# Fitting a minibinder to a bacterial CBS domain-containing protein

How do you cover a surface where small hydrophobic patches alternate with charged side chains and exposed backbone? Each polar group you bury needs a partner to replace its water, while the greasy patches need a close fit. This site on a bacterial CBS domain-containing protein, formed mostly by helices and loops, poses that problem for an 84-residue minibinder. All structures and binding outcomes here are computer predictions, not measurements.

Target sequence: MGGYDAAAIRQLVEHSAAAGTLDRQNHEALAGALDLQTLTLGDLLPQGQHPVKVAPDADVEAVQNAAACSGHLRILVQPDHTPESVPGVVHVRDTLTMEPSAPIQPLIQQALTLPSTTPLHEALASMRRNSRQLAAVTQDNRFTGVVTLTDVLRGVLPRAA

Starting binder: MSEEEKKAKKYLKKIRKLLKELAKEKGEKLEKVIDRLADYFEERFRSGKLTAKSIEKRLKLIEKFPDDIIDWLRELEKAEKKAE

Every mutation is in the binder, and each trial is compared with the parent sequence, meaning the best design so far.

## Trial 1: S54W and E75Y

S54, in binder helix 3, rests against target P100, while E75 in helix 4 forms a salt bridge with target R93. The variant ranks far lower, with no reliable binding pose. Tryptophan may be too bulky here, and tyrosine gives up the charge pairing, but their effects cannot be separated.

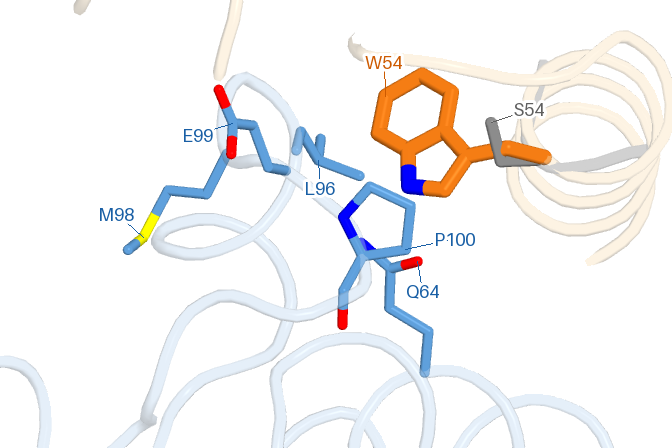
S54W beside target Q64, L96, M98, E99 and P100, with the old side chain gray, the new one orange and target residues blue. These views use one predicted model apiece and draw its polar contacts as dashes; the description keeps to bonds found in a majority of the models.

## Trial 2: F65H

Binder F65 sits in the loop between helices 3 and 4, touching target A67, G71, H72 and L73. Histidine ranks lower, and its docking is uncertain. In this background, a smaller, more polar ring may cover the patch less well.

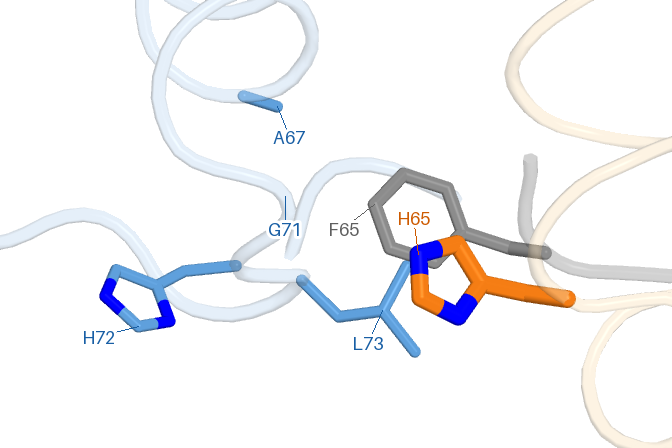
F65H with target A67, G71, H72 and L73.

## Trial 3: R58L, K64R and F65Y

In binder helix 3, R58 hydrogen-bonds to target Q64 and the backbone of L96 and M98. Binder K64 touches target A68 and G71, bonding to the A68 backbone, and binder F65 covers the neighbouring patch. This combination ranks far lower and has no dependable pose. Leucine cannot make the arginine's hydrogen bonds, which is one plausible cause.

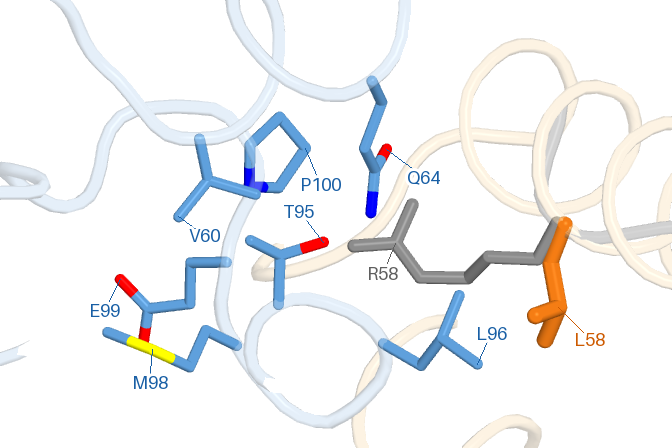
R58L in the parent's pose, near target Q64, L96 and M98.

## Trial 4: R58V, F65T and W72Y

Binder R58 and F65 make the contacts just described, and binder W72, in helix 4, lies against target R93, L96 and T97. The result ranks far lower, with its placement unresolved. All three side chains shrink, so hydrogen bonding and packing probably suffer together.

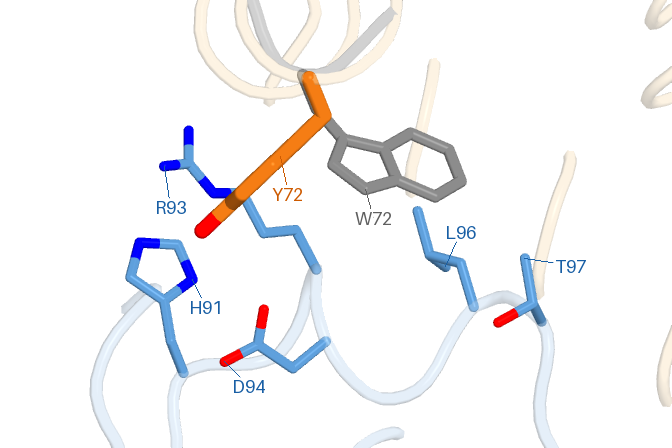
W72Y in the parent's pose, near target R93, L96 and T97.

## Trial 5: R36Y and D68E

R36, in binder helix 2, has no lasting contact with the target, while D68 in helix 4 touches target L73. The pair ranks far lower and yields no trustworthy complex. The contacts do not explain so large a drop.

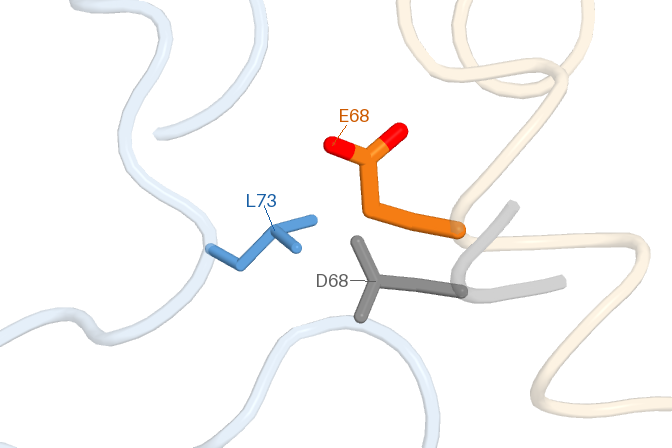
D68E beside target L73.

## Trial 6: L50F and R58Y

Binder loop residue L50 leans on target P100, and binder R58 reaches the target backbone at L96 and M98. With both made aromatic, the design ranks far lower and its orientation is unclear. Tyrosine is unlikely to reproduce arginine's spread of hydrogen-bond donors, though phenylalanine could also crowd the proline.

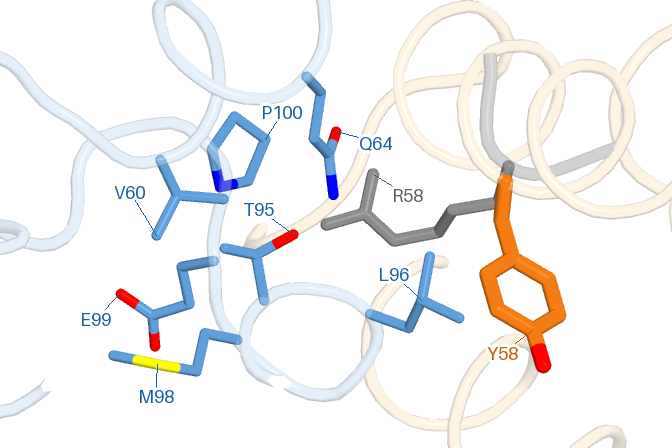
R58Y in the parent's pose, near target Q64, L96 and M98.

## Trial 7: L61F, K64H and W72F

L61, in binder helix 3, nestles among target Q64, A68 and V92. Binder K64 meets target A68 and G71, and binder W72 covers target R93, L96 and T97. These mutations rank far lower, leaving no convincing pose. Crowding at 61, shorter reach at 64 or a smaller ring at 72 could each contribute.

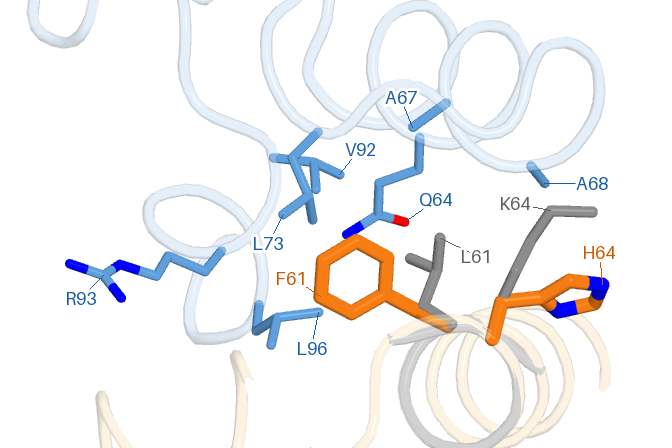
L61F and K64H in the parent's pose, near target Q64, A67, A68 and V92.

## Trial 8: Y40L, K64N and D68L

Y40, in binder helix 2, touches target T97 and hydrogen-bonds to its backbone. Binder K64 bonds to the target's A68 backbone, and binder D68 meets target L73. The trio ranks far lower, without a settled docking mode. Losing the ring at 40 or the long side chain at 64 may matter, but neither is tested alone.

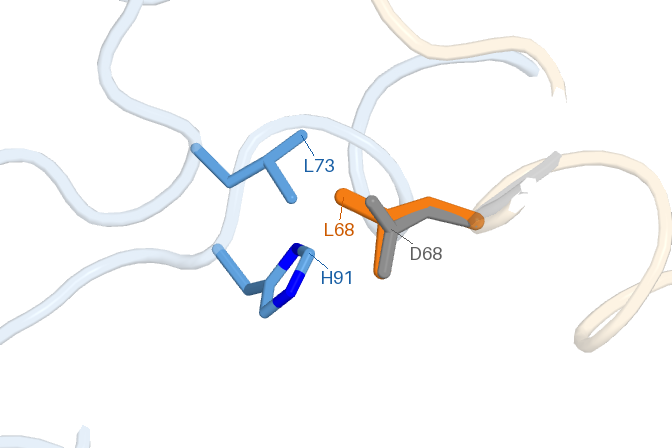
D68L in the parent's pose, near target L73 and H91.

## Trial 9: W72G

The indole of binder W72 spans target R93, L96 and T97. Glycine ranks far lower, and no reliable complex emerges. This single mutation suggests that the tryptophan matters, although glycine could both remove packing and destabilize helix 4.

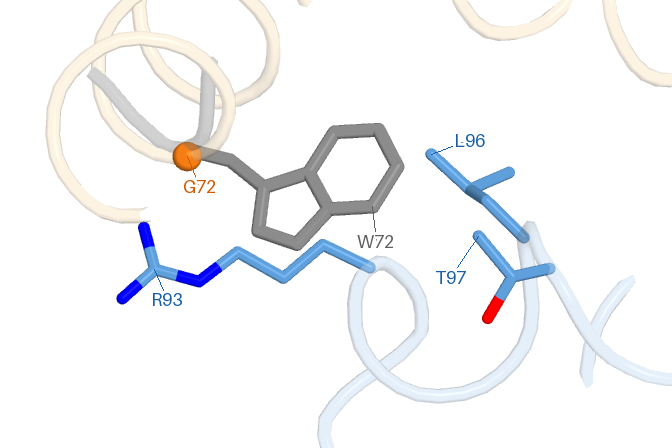
W72G in the parent's pose, near target R93, L96 and T97.

## Trial 10: L61I, F65H and D68E

Binder L61 contacts target Q64, A68 and V92, binder F65 covers target A67 and G71 through L73, and binder D68 touches target L73. This set ranks higher and becomes the parent sequence.

Binder I61 now meets target Q64, V92 and L96. Binder H65 packs against target G71 and L73 and hydrogen-bonds to the G71 backbone, while binder E68 stays on L73. Binder K57 and R58 also gain packing, against target N65 and Q64 respectively.

F65H ranks lower alone, and D68E appears in a losing pair, so context matters. Perhaps isoleucine adjusts the fit enough for histidine to find its backbone partner, but no variant isolates it.

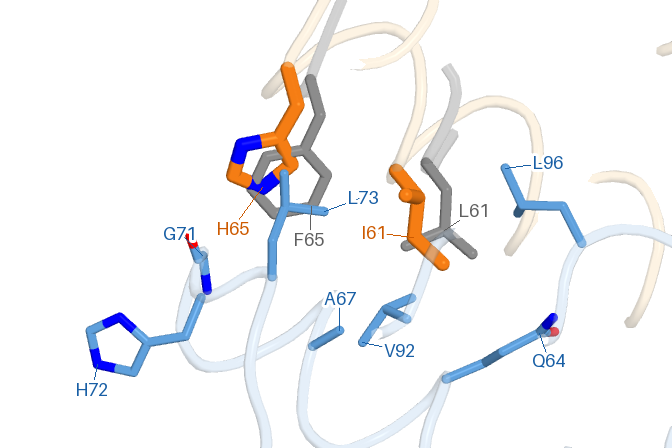
L61I and F65H with target Q64, G71, L73, V92 and L96.

## Trial 11: H65Y

In the parent sequence, binder H65 bonds to the target's G71 backbone and touches G71 and L73. Tyrosine ranks far lower, with no well-defined pose. Its longer side chain probably cannot place a donor where histidine does, and its hydroxyl may crowd a space that accommodated phenylalanine.

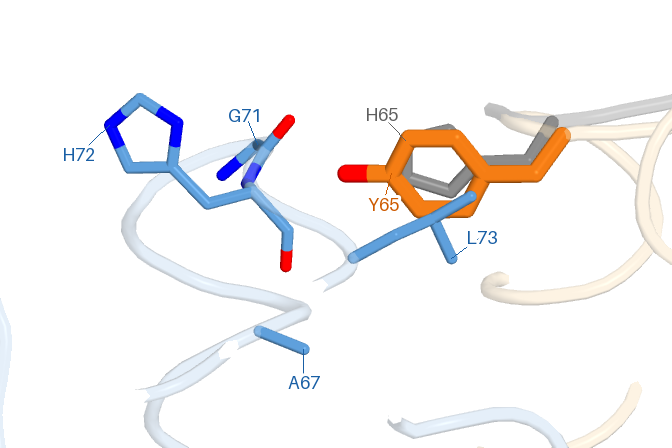
H65Y with target A67, G71, H72 and L73.

## Trial 12: R58E, I61L and E68Q

Binder R58 bonds to target Q64 and the L96 and M98 backbone, binder I61 touches target Q64, V92 and L96, and binder E68 meets target L73. The variant ranks far lower and cannot be placed reliably. Glutamate would face backbone carbonyls with acceptors instead of donors, a likely penalty, though the other mutations may contribute.

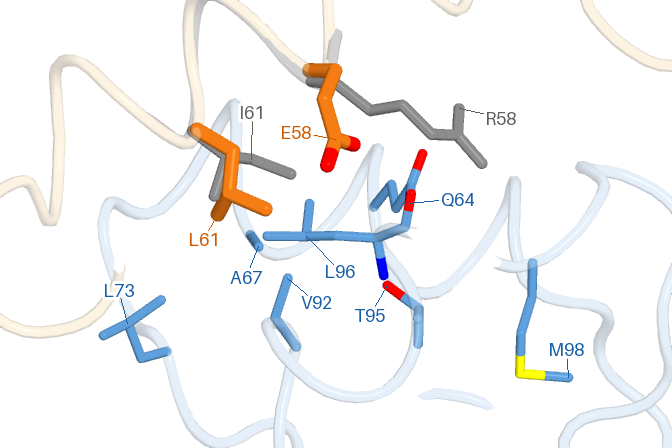
R58E and I61L in the parent's pose, near target Q64, V92, L96 and M98.

## Trial 13: R46K and E68M

R46, in binder helix 2, makes no persistent target contact, and binder E68 lies against target L73. Together the mutations rank higher, and both carry forward. Binder K46 still has no steady partner, whereas M68 touches target R93 as well as L73. A flexible hydrophobic side chain plausibly suits the leucine and the arginine's aliphatic stem, although an indirect effect of R46K remains possible.

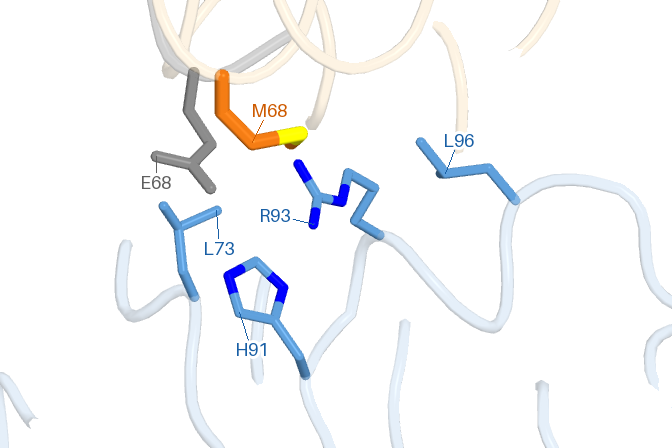
E68M with target L73, H91, R93 and L96.

## Trial 14: K57R

K57, in binder helix 3, forms a salt bridge with target E61, and both touches and hydrogen-bonds to target N65. Arginine ranks higher and joins the parent sequence. It keeps those interactions and adds packing against target E61 and Q64, while binder K49 gains a salt bridge with target E99. The broader contact may explain the gain, since the charge is unchanged.

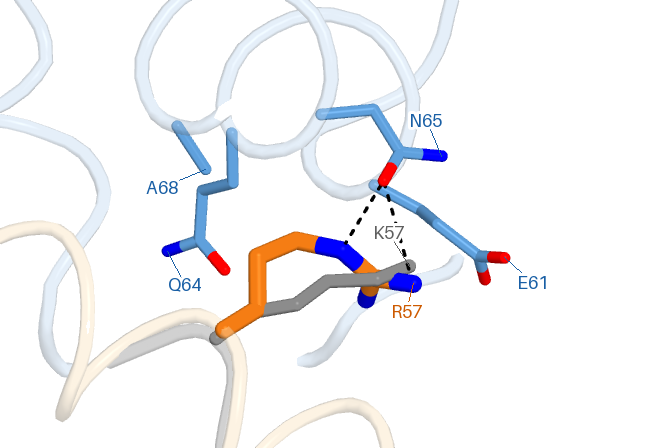
K57R with target E61, Q64, N65 and A68.

## Trial 15: Y40F and R57V

Binder Y40 touches target T97 and bonds to its backbone. Binder R57 lies along target E61, Q64 and N65, with a salt bridge to E61 and a hydrogen bond to N65. The double mutant ranks higher, and both mutations are kept.

Binder F40 retains the packing on target T97, and V57 touches only target Q64. The lost polar contacts are therefore dispensable in this combination. Nonpolar side chains may cost less to bury, but the contacts alone do not explain the gain or show which mutation drives it.

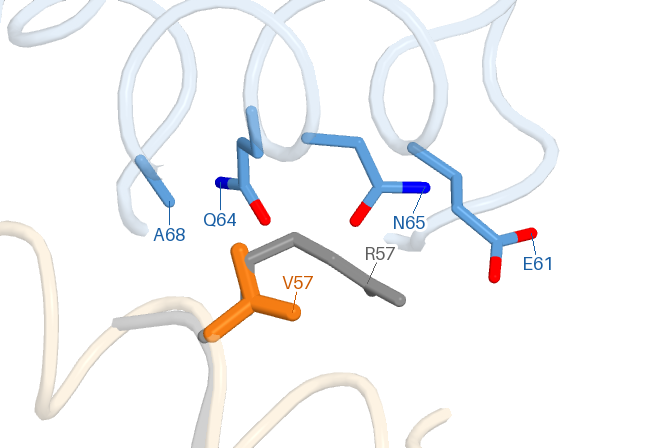
R57V with target E61, Q64, N65 and A68.

## What this target wants from a binder

The trial 15 design is the best overall. It ranks far higher than the start and has a confidently predicted interface.

Final binder: MSEEEKKAKKYLKKIRKLLKELAKEKGEKLEKVIDRLADFFEERFKSGKLTAKSIEVRLKIIEKHPDMIIDWLRELEKAEKKAE

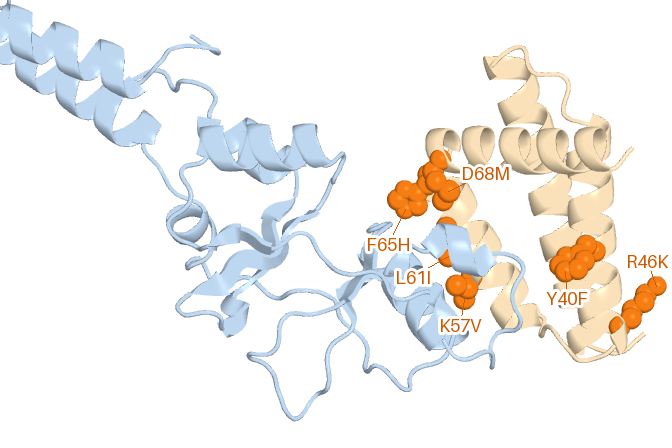
The final complex, with the target pale blue, the binder pale orange and side chains that differ from the start shown as orange spheres.

The predictions favor arginine at binder position 58, bonding to target Q64 and the L96 and M98 backbone, and tryptophan at 72, covering target R93, L96 and T97. Every variant replacing either ranks far lower, though only W72G is tested alone. They also favor isoleucine at binder 61, against target V92 and L96, together with histidine at 65, bonding to the target's G71 backbone.

Around these, the favored design uses nonpolar packing: binder F40 on target T97, V57 on target Q64 and M68 on target L73 and R93. Binder R44 pairs with target E99, while binder K49 and L50 rest on target E99 and P100 respectively.

The predictions argue against tyrosine at binder 65, against shrinking 72 and, less directly, against replacing 58 or adding bulky rings at 50, 54 or 61. They also caution against preserving every polar contact on principle, or discarding a mutation after seeing it in only one background.